The target is the large ribosomal subunit protein eL30 from the archaeon Methanosphaera stadtmanae.

Target sequence: MDIERGIRVAVDTGKVILGSNKAIQAIKLGNGELAIMAENTPKNVKADIEAYSKLSEMPVYTFEGSSVELGSICGKPFTVSVLIIQEPGDSNILEIKE

The binder is an antibody Fv, and its starting sequence is: VH: QVQLQESGPGLVKPSETLSLTCTVSGFSISNSLLHWVRQAPGKGLEWLGVIWVGEGTNYNTPFTSRLTISVDTSKNQFSLKLSSVTAADTAVYYCARLGTAYDGHWGQGTLVTVSS VL: EIVLTQSPDFQSVTPKEKVTITCRASQSVYSFLHWYQQKPDQSPKLLIKHADELASGIPSRFSGSGSGTDFTLTINSLEAEDAATYYCQQDLNGIVTFGQGTKLEIK

The two are predicted to dock like this:
Amino acid sequence: MDIERGIRVAVDTGKVILGSNKAIQAIKLGNGELAIMAENTPKNVKADIEAYSKLSEMPVYTFEGSSVELGSICGKPFTVSVLIIQEPGDSNILEIKE
Amino acid sequence: QVQLQESGPGLVKPSETLSLTCTVSGFSISNSLLHWVRQAPGKGLEWLGVIWVGEGTNYNTPFTSRLTISVDTSKNQFSLKLSSVTAADTAVYYCARLGTAYDGHWGQGTLVTVSS
Amino acid sequence: EIVLTQSPDFQSVTPKEKVTITCRASQSVYSFLHWYQQKPDQSPKLLIKHADELASGIPSRFSGSGSGTDFTLTINSLEAEDAATYYCQQDLNGIVTFGQGTKLEIK
């Protein structure tokens, strides 16, 4: 699977939340299908994501790259530490849950 | 059916502001990525910038001091202003939705000539 | 800034021949490289998206390949209507650049 393309197509054609503050709120509410976080996500944010995702049973995938790289593949000029896939659109990104 | 159409003056005097409007039909520009691209006569394509409606803008580096992209969602339009123009700004100007999820949609382009 | 360099700048070609155009990025753009065709006095038209995916309505004689920094557009059996200028374009990180263009002419 081309993960980078999957993320971009989900951002372009689906419903995706970008940013750790919004992502944590979505995880708390169970509002989404998949969380993706950069490997350099700050420890406190990572701990919150892991704790809330276990409670809401939302899968979490660690993207093998920095928040700069994750932001770039999303097509954004800003960094992205965490994103939530709410709807995958035309992407196959939800297949990474397996 | 998706259409983008540029409009504005075809002739602009040096040192003045070039101003164009793109009128969009077939989709709502809310939450859209919308671009301006230009092409000087006989030259290649040059990206000017993008607006992510509701989120912000990003401009090609040479234009950051002169370029403003703005939106009017009530009219389903977005606009380009390029200040302090010179003859080097003479080009065909295109508005476009470059996101490949939609197979790209371009306006027909409008020639703007900068001349005394 | 990500610079895209196309090769060749010009090519004069015979119908039915296979044509290859390359695009090299100054840094990895993953698969976020797209190909456009522009005929005289027309707007650019998307041919290939994400390096290798045909856009809607594009003939199967067009194909794309590559990832990272090295990309190729191929026209397997050139037709007269394929005379045009071809551009690669990248959109990594929300910043767009185009290659300088490759002009194809019919012999």

The site combines helix residues, including E4, R5, R8, D12, T13, E69, S72 and I73, with loop residues such as D2, G75, K76, P77 and D90. Target residues carry no prefix, while H: and L: mark the binder's heavy and light chains, each numbered sequentially. All structures and binding changes described here are computational predictions, and none is an experimental observation. Each round makes replacements in the parent, the best design so far.

Problem: Characterise the predicted binding outcome of L:F32T in CDR-L1.

Solution: Greatly impaired binding is predicted. In the parent, the L:F32 ring rests against E4, R5, R8 and I73, whereas the threonine variant cannot be placed on the target with confidence. A small polar side chain probably cannot cover I73 and the hydrocarbon stem of R8. The parent stays.

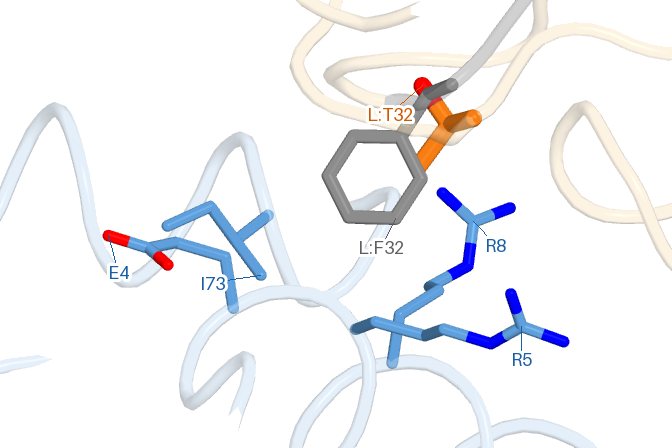
L:F32T is shown with the old side chain in gray, the new one in orange, and target residues E4, R5, R8 and I73 in blue. Only one of the repeated predictions is pictured each time, with dashes for its possible hydrogen bonds; only those that persist from model to model count as bonds in the text.

Problem: Is the variant with H:G99E and H:D103F, both in CDR-H3, expected to keep, gain or lose binding?

Solution: It is expected to lose binding. Neither original residue has a steady target contact. H:F103 still has none, and H:E99 grazes D12, where like charges may repel. Some contacts form elsewhere, but hydrogen bonds from L:D91 to R8 and L:G94 to G75 disappear. Neither replacement can be blamed alone, and both are dropped.

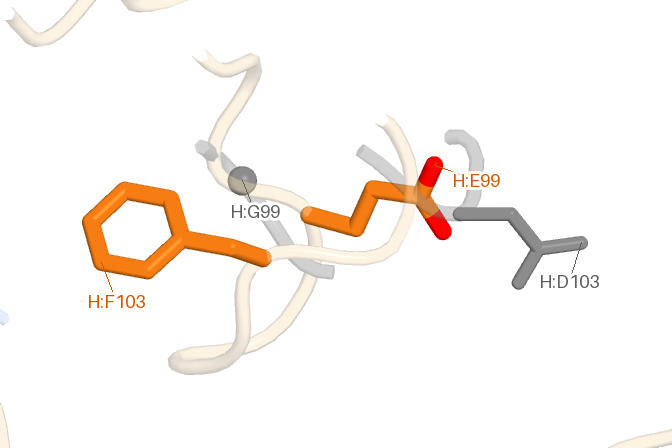
H:G99E and H:D103F are shown, with no target residue near enough to draw.

Problem: Is the version with H:A101Y in CDR-H3 and L:F32I a better binder than the parent?

Solution: No, it is predicted to be poorer. H:A101 lies against D12, and tyrosine extends this to R8 and V9, hydrogen bonding to R8. L:I32 keeps the ring's contacts with R8 and I73 but gives up E4 and R5, while L:L92 leaves I73. The light-chain losses may outweigh the heavy-chain gains, although the pair does not separate them. The parent stays.

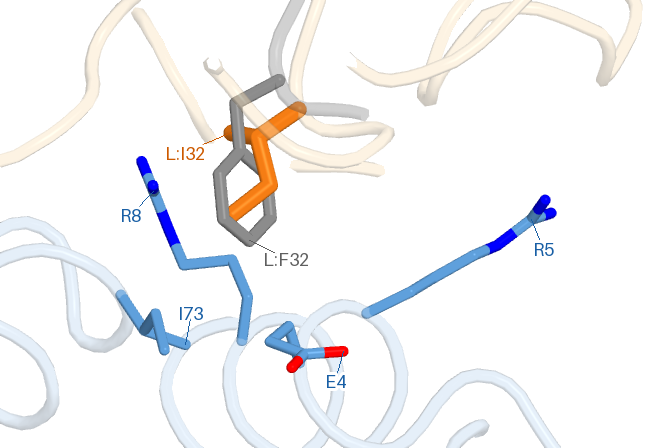
L:F32I is shown beside target residues E4, R5, R8 and I73.

Problem: Do H:L33R in CDR-H1 and H:T100F in CDR-H3 make this a better binder?

Solution: No, predicted binding is about the same. H:R33 forms a salt bridge with D12 where leucine has no steady contact, but it also approaches the positive R8 and K76, which may cancel the benefit. Neither H:T100 nor H:F100 engages the target, and L:L92 again leaves I73. Neither replacement is kept.

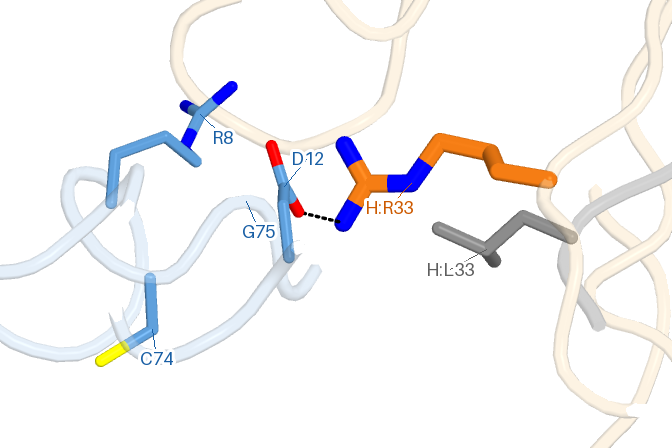
H:L33R is shown with target residues R8, D12, C74 and G75.

Problem: Characterise the predicted binding outcome of L:Y30F in CDR-L1 with L:N93G in CDR-L3.

Solution: Essentially unchanged binding is predicted. Without the tyrosine hydroxyl, L:F30 loses the hydrogen bond to E69 but lies against E4, E69 and I73. L:G93 gives up packing against S72 yet keeps their backbone hydrogen bond, which needs no side chain. The bond from L:G94 to G75 also goes. Together these losses appear affordable, and the parent stays.

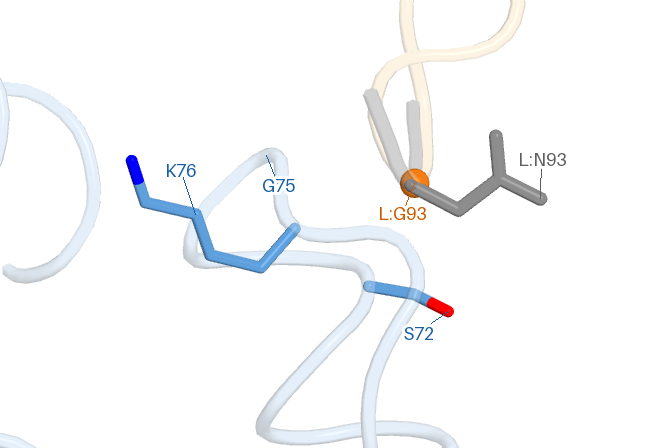
L:N93G is shown near target residues S72, G75 and K76.

Problem: Is the variant with H:L33Q and H:G99R expected to keep, gain or lose binding?

Solution: It is expected to gain binding. Neither position holds the target in the parent. Now H:R99 lies against D12, forms a salt bridge with it and hydrogen bonds to its backbone, while H:Q33 only brushes it. A long positive side chain suits this acidic residue and plausibly explains the gain, though it is not tested alone. This variant becomes the parent.

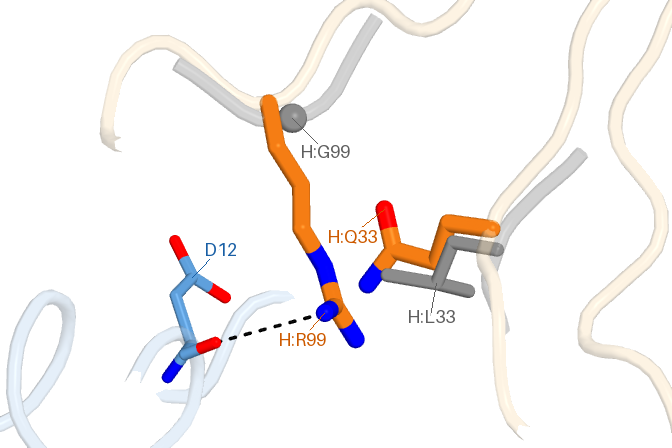
H:G99R and H:L33Q are shown with target residue D12.

Problem: Is the version with H:Q33L and H:R99E a better binder than the parent?

Solution: No, it is predicted to be far poorer. The arginine's bonds to D12 give way to a glancing contact between two acids, and H:L33 loses the glutamine's faint touch on D12. A salt bridge from H:E55 to K76 also disappears. Charge reversal beside D12 is the likeliest cause, consistent with the earlier H:G99E variant. Both replacements are dropped.

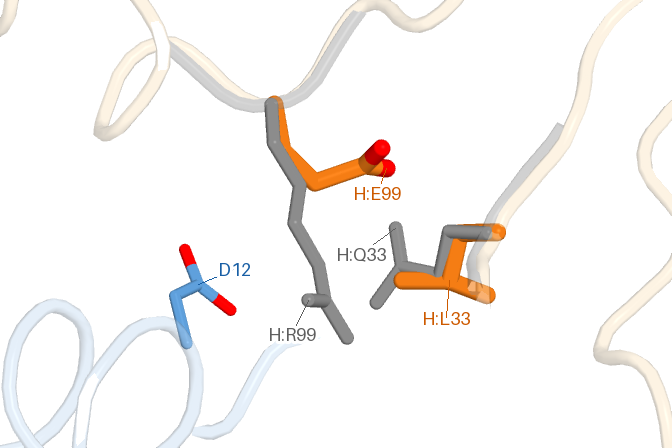
H:R99E and H:Q33L are shown with target residue D12.

Problem: Does H:Y102E in CDR-H3 make this a better binder?

Solution: Yes, it is predicted to. H:Y102 only skims D12, and the glutamate has no lasting target contact. As the sole replacement it earns the credit, but the contacts do not explain why. H:Y102E is carried forward.

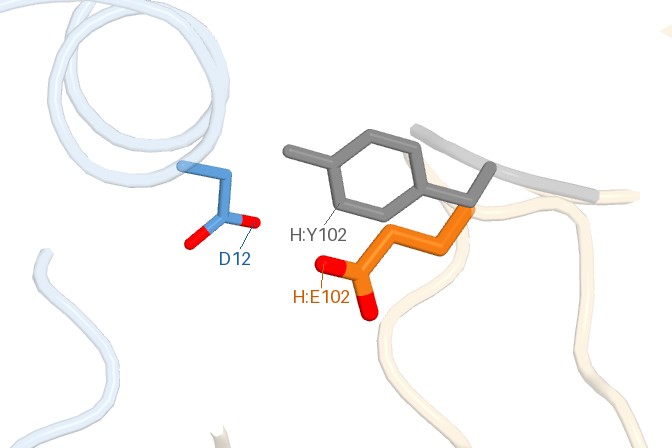
H:Y102E is shown near target residue D12.

Problem: Characterise the predicted binding outcome of H:R99E with H:G104D, both in CDR-H3.

Solution: Impaired binding is predicted. In this parent H:R99 rests against D12, which glutamate hardly reaches. Neither H:G104 nor H:D104 has a steady contact. New interactions, including a hydrogen bond from H:Q33 to D12, apparently do not compensate. An acid facing D12 is again the suspect, though again not isolated. The parent stays.

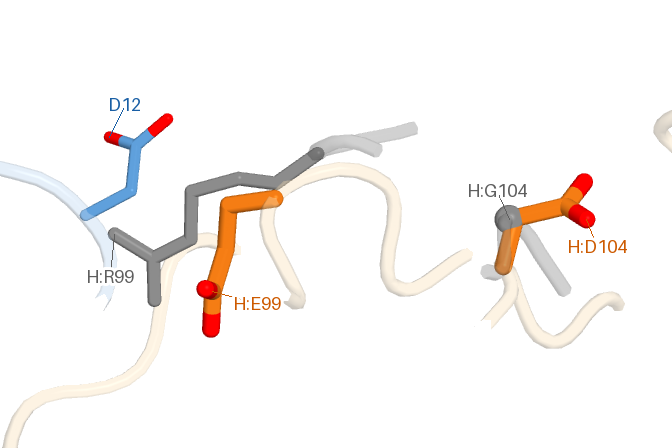
H:R99E and H:G104D are shown with target residue D12.

Problem: Is the variant with H:A101G and the CDR-L2 replacement L:E53D expected to keep, gain or lose binding?

Solution: It is expected to keep it. H:A101 brushes D12 and T13, and glycine brushes T13 and D90. Shortening L:E53 removes a faint contact with R5, while H:T100 and L:N93 gain hydrogen bonds to D12 and S72, respectively. Both replaced side chains seem marginal to the interface. The parent stays.

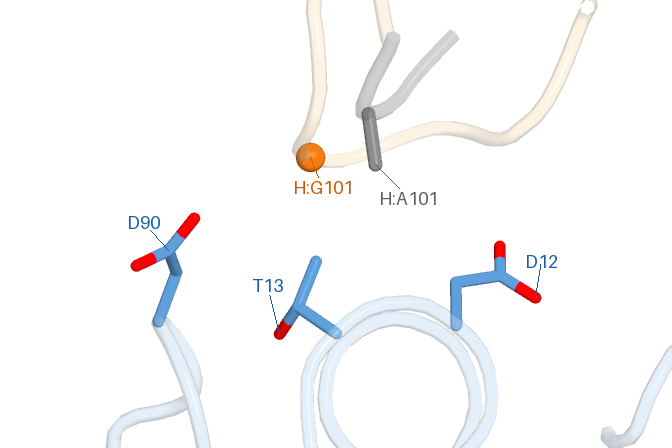
H:A101G is shown with target residues D12, T13 and D90.

Problem: Is the version with L:N93G alone a better binder than the parent?

Solution: No, they are predicted to be on par. Packing against S72 is lost, but the backbone hydrogen bond survives, suggesting that the asparagine side chain adds little. Elsewhere, L:S31 gains a hydrogen bond to R5, and H:R99 loses its packing against D12 and sits near the like-charged R8. The replacement is not kept.

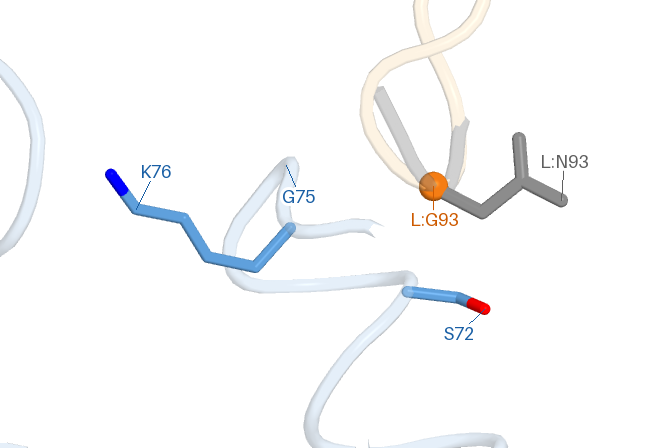
L:N93G is shown alongside target residues S72, G75 and K76.

Problem: Do H:Q33E and H:E102Y make this a better binder?

Solution: No, modelled binding is hardly different. Neither H:Q33 nor H:E33 holds the target here, the restored H:Y102 lies against T13, and H:R99 comes close to R8. Undoing the favorable H:Y102E might be offset by H:Q33E, but the contacts do not show how. The parent stays.

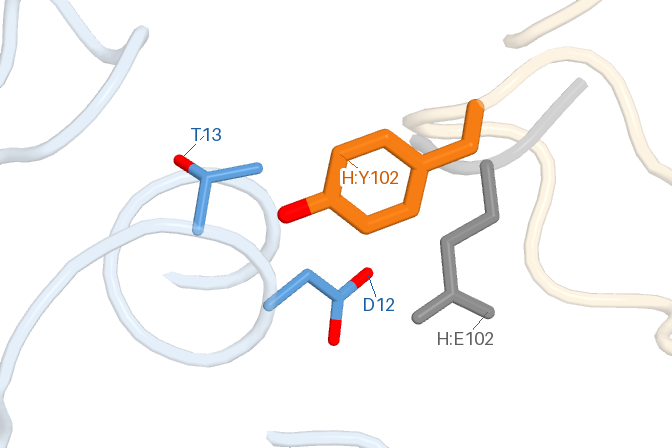
H:E102Y is shown with target residues D12 and T13.

Problem: Characterise the predicted binding outcome of H:A101G with L:F32L.

Solution: Slightly improved binding is predicted. Leucine keeps the ring's contacts with R8 and I73 and gives up E4 and R5. Glycine again trades a faint touch on D12 for one on D90. At S72, L:N93 gains a hydrogen bond and L:L92 loses its packing. Isoleucine reaches the same residues as leucine yet belongs to a poorer variant, so the difference may lie in side-chain shape or in the accompanying H:101 replacement. Both replacements are carried forward, with neither credited alone.

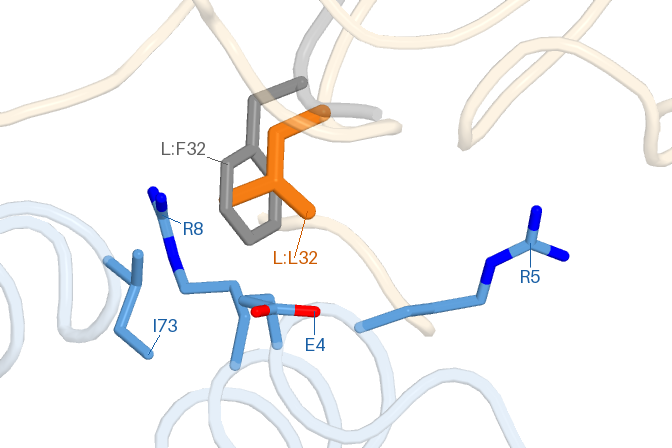
L:F32L is shown beside target residues E4, R5, R8 and I73.

Problem: Is the variant with H:T100F and L:Y30R expected to keep, gain or lose binding?

Solution: It is expected to lose binding. L:R30 retains the tyrosine's packing against E4 and I73 and adds salt bridges to E4 and E69. H:F100 grazes D12 where threonine grazes T13. However, L:S31 loses its hydrogen bond to D2, H:N58 leaves P77, and H:E102 approaches the like-charged D90, albeit with a backbone hydrogen bond. These changes may outweigh the salt bridges, which also carry a cost in displaced water. The parent stays.

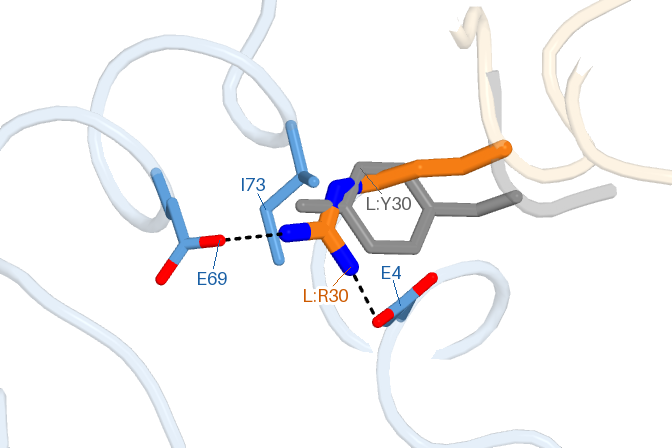
L:Y30R is shown with target residues E4, E69 and I73.

The best design overall carries H:L33Q, H:G99R, H:A101G, H:Y102E and L:F32L. Its interface is modelled with confidence, and it is predicted to bind far better than the start.

Final sequence: VH: QVQLQESGPGLVKPSETLSLTCTVSGFSISNSQLHWVRQAPGKGLEWLGVIWVGEGTNYNTPFTSRLTISVDTSKNQFSLKLSSVTAADTAVYYCARLRTGEDGHWGQGTLVTVSS VL: EIVLTQSPDFQSVTPKEKVTITCRASQSVYSLLHWYQQKPDQSPKLLIKHADELASGIPSRFSGSGSGTDFTLTINSLEAEDAATYYCQQDLNGIVTFGQGTKLEIK

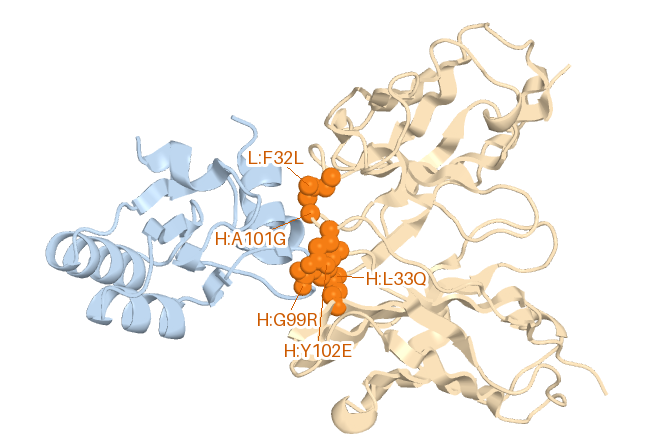
The final complex is shown with the target in pale blue, the binder in pale orange, and side chains that differ from the start as orange spheres.

The predictions favor an interface carried largely by the light chain. The acids L:D52 and L:D91 pair with R5 and R8, L:H50 rests against R5, and L:S31 hydrogen bonds to D2. Aromatic or aliphatic side chains at L:30, L:32 and L:92 cover I73, with leucine or phenylalanine serving at L:32. The backbones of L:N93 and L:G94 bond to S72 and G75, and the L:93 side chain is dispensable. On the heavy chain, aromatic H:W52, acidic H:E55 and polar H:N58 hold the K76 and P77 loop.

In CDR-H3, the predictions favor glutamate at H:102, a small residue at H:101, and arginine at H:99 (introduced with H:Q33), although the arginine's hold on D12 is not steady in the final model. They disfavor threonine at L:32 and every variant with glutamate at H:99. Extra salt bridges are no guarantee of better predicted binding, especially when like charges are nearby or existing contacts are lost.